An antibody Fv against the flagellar protein FlbD

The surface this antibody covers on FlbD, a flagellar protein from Clostridiaceae, comprises the first turns of a helix, the loop leading into it and parts of the neighbouring strands. All structures here are predicted, and every change in binding is a judgement computed from the modelled interface, with nothing measured.

The target sequence is: MIKLTGLNNREFYLNCELIEKIEVTPDTIISTTSDKKYVVKESPEVIIKSIIDFKRKYMMSIPEVIK

The starting Fv is: VH: QVQLKQSGPGLVQPGGSLSITCTVSGFSLTSYNIHWVRQSPGKGLEWLGVILSTGSTYYNTPFTSRLSINKDNSKSQVFFKMNSLQSNDTAIYYCARTGHKLSRALKYWGQGTLVTVSA VL: DIQMTQSPVILSVSPGERVSFSCRASQSISLALHWYQQRTNGSPRLLIKYVDMLLSGIPSRFSGSGSGTDFTLSINSVESEDIADYYCQQDLDLPWTFGAGTKLELK

Predicted structure:
């Protein structure tokens, strides 16, 4: 789950595994795999960072993967 | 390499107009937005507006009546014009660009243009 | 508009000391916070984007932390080249807004 901010300044959490597309028109629009659309204040870069940070926290709780 | 070069300093009389040209290299104005920020002793760093890669513009509210940003993509030039300057408009004016299209962090800055509004 | 408040106004430290810069937003800005360095007569230089993402070429002694409304820039061992003004900036809402800055000086 990542935290996002709607245009009305309401925060909500989204399952990032459901994100299909992020686009700018010029608002940031998240499209889900079920064709739901969310207009958010965050830039695409900060959304991607939030996803990476969430996944890193999960990976930090698992033994290091040998590459 | 990405560069933004600004036209030289200006002295403006009260009520006068300011024009700054930001000439870019290393990228296309059809791919990146150009932001304008000024720095003054009274208000510090202040975001003024942006011209998008598409040519659309957004201005900070106090400036909407007197600020105009235009560009010529083929010349790689962005034109900043502000009218009705007063003494509190004395500042260093910057053009700036983000590091990449998905970012809002301003990585590349022009050298700045000192504009003095004489008493 | 989102107000960004930096403290203190001036930090005086000796070389090699650890220093921290505070930036507070008037409302939550999530992770939409950037740090800039400005040396005398220079343009702003982006140091850290989105709280903790160090830009290429920035020394590893710089780091950032925080979320929501409370953010910190740290230098773990100050060097003389770090003498500058430091600014935070939010990008969540237009107009983008900057803090008033913190001056770093050496004792």

Residues are numbered sequentially along each chain, without an antibody numbering scheme. Each design is made from the best one so far, called the parent sequence, and compared with it.

The first design combines light-chain K49Q and D93E. Framework Lys49 forms a salt bridge with target Glu45, and Asp93 in CDR-L3 forms one with target Lys41. The modelled interaction gets much weaker, and the Fv cannot be placed reliably. Losing the positive charge beside Glu45 is a plausible cause, but the two swaps cannot be separated.

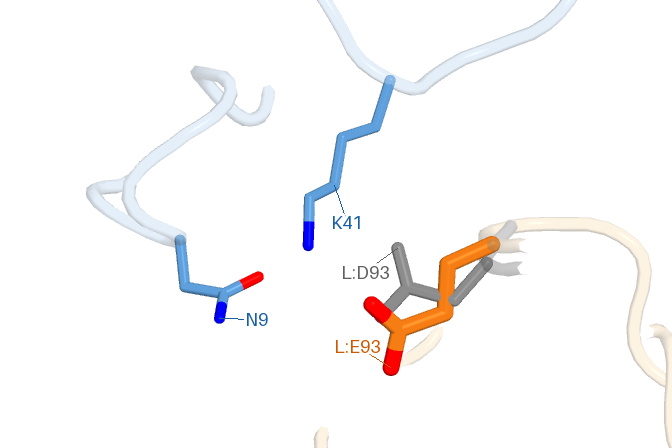
Light-chain D93E is laid onto the parent's pose near target Asn9 and Lys41, with the old side chain gray, the new one orange and target residues blue. These views use one predicted model apiece and draw its polar contacts as dashes; a bond that most other predictions lack is treated as absent in the text.

Light-chain D91E lengthens a CDR-L3 aspartate that has no steady contact with the target. This weakens the modelled interaction. The pose becomes uncertain, so contacts do not explain the loss.

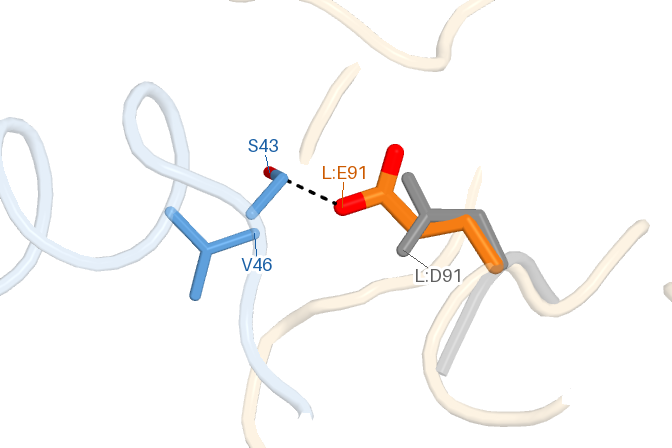
Light-chain D91E is shown with target Ser43 and Val46.

Heavy-chain T54S removes a methyl group from a CDR-H2 threonine that also lacks a regular partner. The modelled interaction is essentially unchanged. Serine likewise makes no lasting contact, which probably explains the indifference, and the swap is not kept.

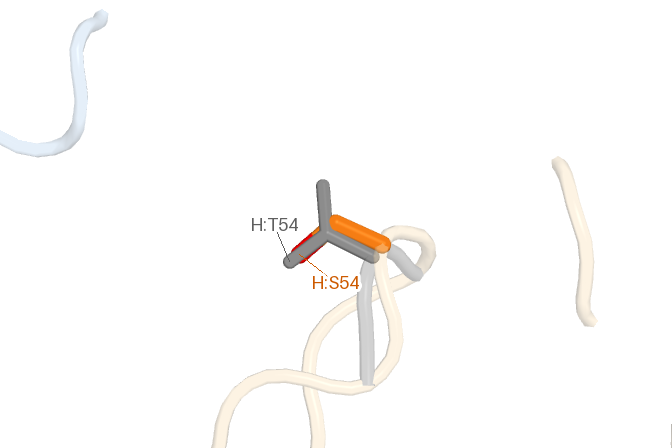
Heavy-chain T54S is shown with no target residue near enough to draw.

The next design pairs heavy-chain R104D with light-chain S28D. Arg104, in CDR-H3, hydrogen-bonds to target Thr28 and the Lys41 backbone while resting against Ser43; Ser28, in CDR-L1, hydrogen-bonds to target Glu11. A much weaker modelled interaction results, with no dependable pose. Aspartate cannot donate hydrogen bonds as arginine does, and at position 28 it may repel Glu11, so either swap could be responsible.

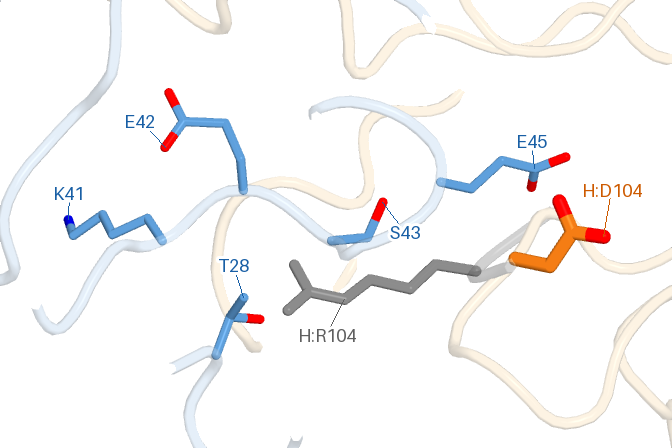
Heavy-chain R104D is laid onto the parent's pose beside target Thr28, Lys41, Glu42, Ser43 and Glu45.

Heavy-chain R104I changes only the arginine that reaches target Thr28, Lys41 and Ser43. The modelled interaction weakens sharply, and no clear binding arrangement emerges. Short, branched and nonpolar, isoleucine presumably lacks both the reach and the hydrogen bonding this site uses.

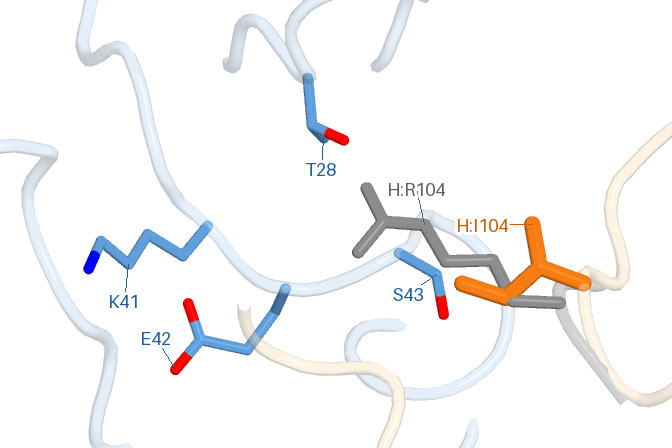
Heavy-chain R104I is laid onto the parent's pose beside target Thr28, Lys41, Glu42 and Ser43.

Heavy-chain L102D replaces a CDR-H3 leucine that lies against target Pro44 and shares a main-chain hydrogen bond with Glu45. The modelled interaction gets weaker. Aspartate keeps both contacts, although light-chain Ser28 loses its bond to target Glu11. A carboxylate is probably a poor match for a nonpolar proline ring with a glutamate next door.

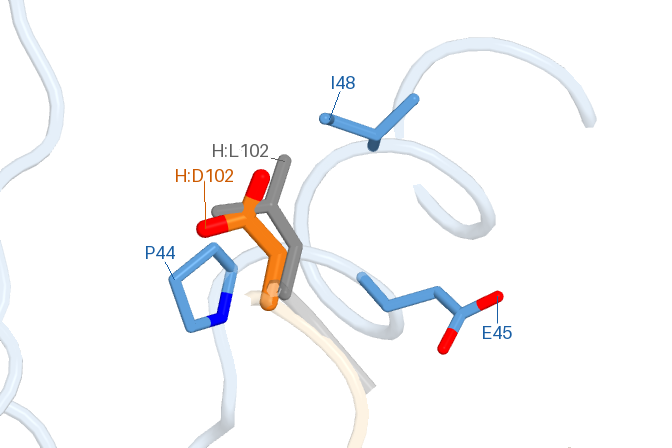
Heavy-chain L102D is shown with target Pro44, Glu45 and Ile48.

One position along, heavy-chain S103R puts arginine in place of a serine that hydrogen-bonds to target Glu45. The modelled interaction becomes far weaker, leaving no trustworthy pose. Although the charges are complementary, the likely difficulty is fitting a long side chain where a small one serves.

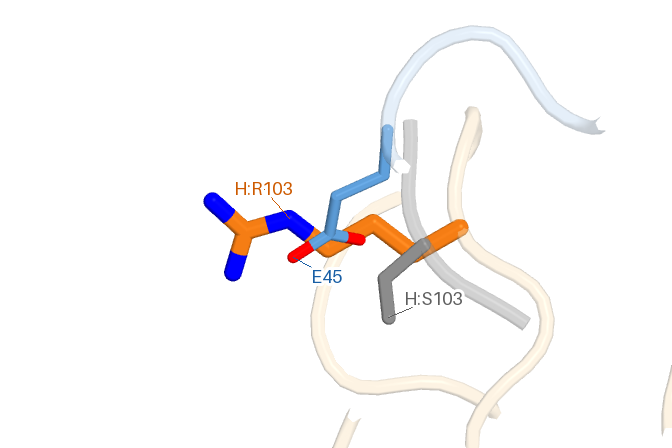
Heavy-chain S103R is shown with target Glu45.

Light-chain A32S adds a hydroxyl to a CDR-L1 alanine that just grazes target Val46. The modelled interaction gets stronger, and the swap enters the parent sequence. Serine brushes target Glu42 and Val46, while heavy-chain Leu52 and Tyr58 now meet target Pro26. A small polar group may suit this spot and subtly reseat the Fv, though it forms no evident hydrogen bond to the target.

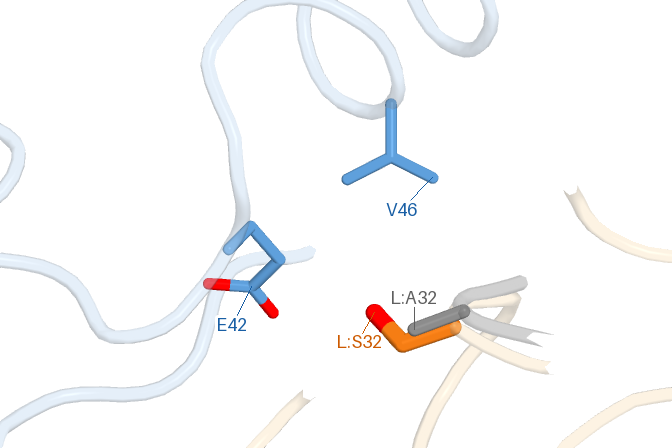
Light-chain A32S is shown with target Glu42 and Val46.

Heavy-chain L52Y and T98A come together. Leu52, in CDR-H2, rests on target Pro26, whereas Thr98, in CDR-H3, has no consistent target contact. The result is a stronger modelled interaction, and both swaps are carried forward. Tyr52 keeps the Pro26 contact as heavy-chain Tyr58 loses it, Ala98 stays clear of the target, and heavy-chain Ser103 now packs against target Glu45. Aromatic rings often stack well on proline, but the gain cannot be assigned to either swap alone.

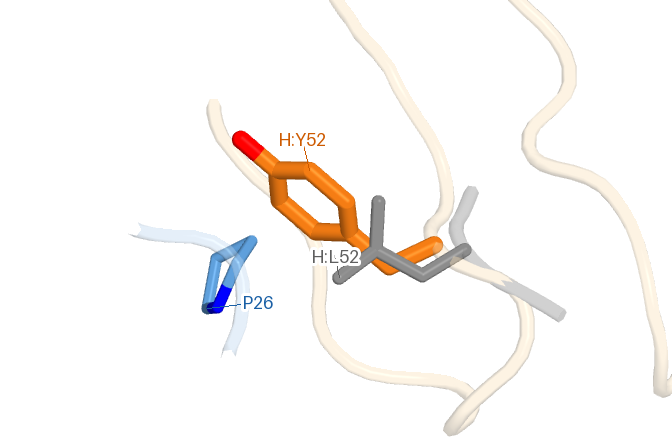
Heavy-chain L52Y is shown with target Pro26.

Heavy-chain R104Y and light-chain S28Y replace the arginine that contacts target Thr28, Lys41 and Ser43 and the serine bonded to target Glu11. The modelled interaction weakens. Tyr104 retains the Thr28 hydrogen bond and Ser43 contact but misses the Lys41 backbone, while Tyr28 lies against target Lys3 and Glu11 without a hydrogen bond. Light-chain Leu31 also meets target Lys49. The added packing apparently does not repay the lost polar contacts, though each swap's share is unknown.

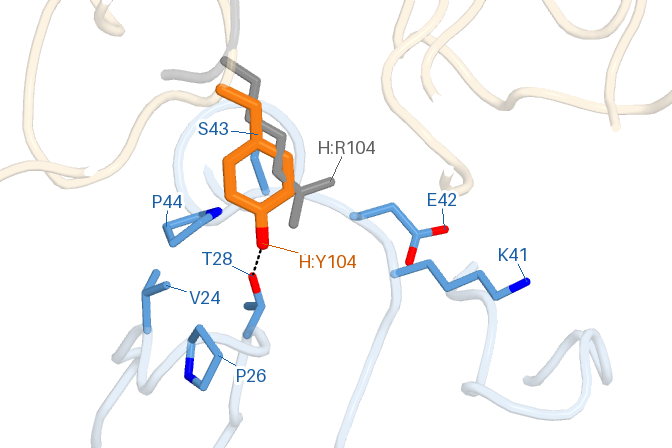
Heavy-chain R104Y is shown with target Val24, Pro26, Thr28, Lys41, Glu42, Ser43 and Pro44.

Light-chain S30N alters a CDR-L1 serine in only marginal contact with target Glu42. This strengthens the modelled interaction, and Asn30 joins the parent sequence. It hydrogen-bonds to both Glu42 and the backbone of target Lys3. The longer amide seems to bridge strand and loop across a gap that serine cannot span.

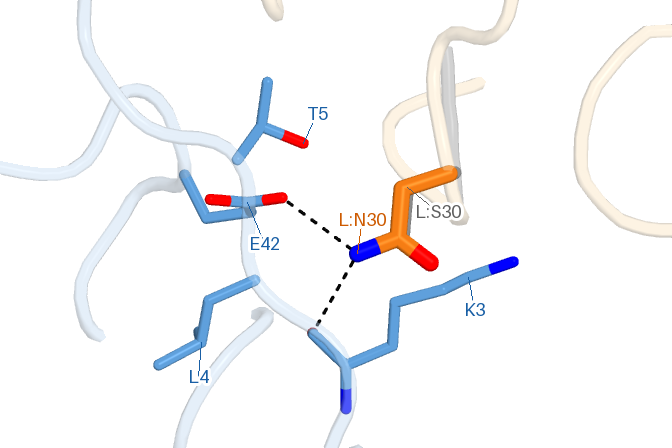
Light-chain S30N is shown with target Lys3, Leu4, Thr5 and Glu42.

Heavy-chain S103H returns to the serine that both bonds to and packs against target Glu45. The modelled interaction comes out weaker. Histidine preserves those contacts, but heavy-chain His100 loses its hold on Glu45, and heavy-chain Leu102 shifts from target Pro44 to Val24. Despite some new contacts elsewhere, the ring appears to crowd its CDR-H3 neighbours out of place.

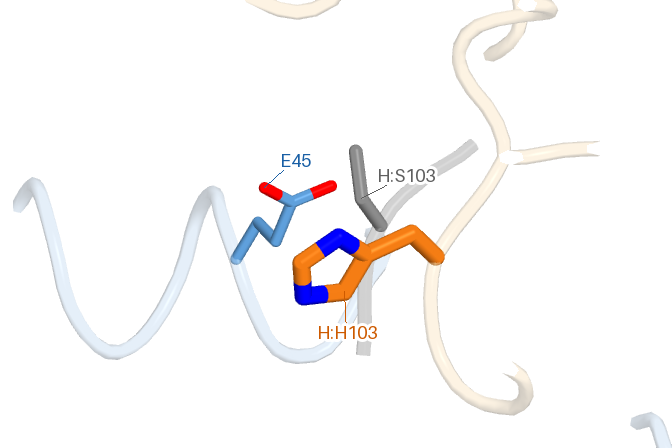
Heavy-chain S103H is shown with target Glu45.

Heavy-chain L102V is combined with light-chain S32P. The leucine contacts target Pro44 and the Glu45 backbone, and the serine lightly touches target Glu42 and Val46. The modelled interaction is much weaker. Val102 keeps the leucine's contacts, Pro32 presses on Val46, and light-chain Leu31 settles against the helix. However, hydrogen bonds from heavy-chain Arg104 to target Thr28 and from light-chain Asn30 to target Lys3 disappear. One or both swaps may shift the loops away from these polar partners.

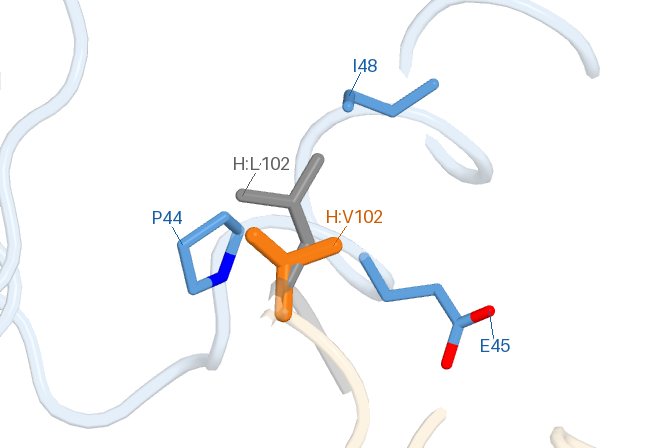
Heavy-chain L102V is shown with target Pro44, Glu45 and Ile48.

Light-chain L31Y enlarges a CDR-L1 leucine that skims target Val46 and Ser50. The modelled interaction loses strength. Tyrosine touches the same residues just as faintly, so the contacts offer no explanation.

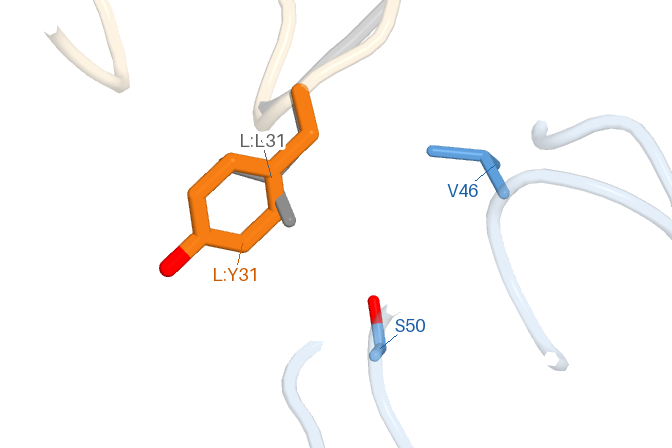
Light-chain L31Y is shown with target Val46 and Ser50.

Heavy-chain Y52H and S103K change the tyrosine on target Pro26 and the serine on target Glu45. Together they make the modelled interaction far weaker. His52 leaves Pro26, and although Lys103 forms a salt bridge with Glu45, heavy-chain His100 and Leu102 lose their contact with Glu45 and Pro44, respectively. The resemblance to S103H suggests crowding again, though the lost Pro26 contact may also contribute.

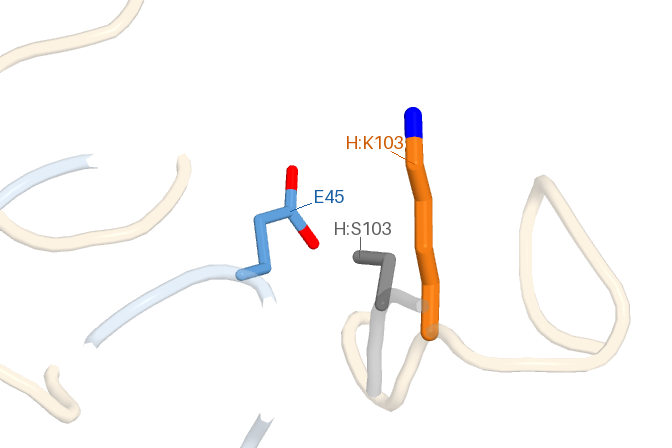
Heavy-chain S103K is shown with target Glu45.

Light-chain S32G removes the side chain that brushes target Glu42 and Val46. The modelled interaction gets weaker. Glycine makes no stable contact, light-chain Leu31 moves onto Val46, and heavy-chain Ser103 no longer packs against target Glu45. Even a lightly engaged side chain may help by filling space or steadying its loop.

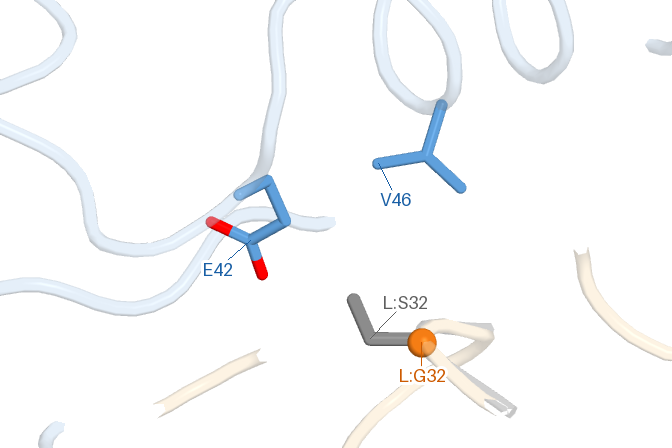
Light-chain S32G is shown with target Glu42 and Val46.

The best design overall carries heavy-chain L52Y and T98A with light-chain S30N and A32S. Its modelled interaction is much stronger than that of the starting Fv, and its interface is predicted with confidence.

Its sequence is: VH: QVQLKQSGPGLVQPGGSLSITCTVSGFSLTSYNIHWVRQSPGKGLEWLGVIYSTGSTYYNTPFTSRLSINKDNSKSQVFFKMNSLQSNDTAIYYCARAGHKLSRALKYWGQGTLVTVSA VL: DIQMTQSPVILSVSPGERVSFSCRASQSINLSLHWYQQRTNGSPRLLIKYVDMLLSGIPSRFSGSGSGTDFTLSINSVESEDIADYYCQQDLDLPWTFGAGTKLELK

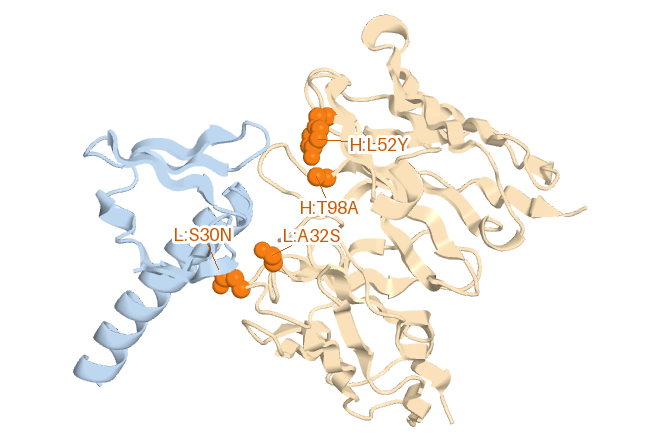
The whole final complex is shown with the target pale blue, the binder pale orange and the side chains that differ from the start as orange spheres.

The predictions favor a binder that surrounds target Glu45 with heavy-chain His100, Ser103 and the Leu102 backbone, together with light-chain Lys49 and Tyr50. In the heavy chain they prefer leucine at 102 against target Pro44, a small hydrogen-bonding serine at 103, and arginine at 104 to reach both target Thr28 and the Lys41 backbone. Tyrosine at 52 over target Pro26 is favored in company with alanine at 98. In the light chain they favor an amide at 30 to bridge target Lys3 and Glu42, and serine over alanine or glycine at 32. Light-chain Ser28 keeps its bond to target Glu11, while light-chain Asp52 and Asp93 pair with target Lys49 and Lys41.

The predictions disfavor bulk at heavy-chain 103 even when it brings a complementary charge, an acid at heavy-chain 102, replacement of heavy-chain Arg104, and the larger side chains tried at light-chain 31 and 91. On this surface, extra packing or a new salt bridge is not expected to help when it costs hydrogen bonds already in place.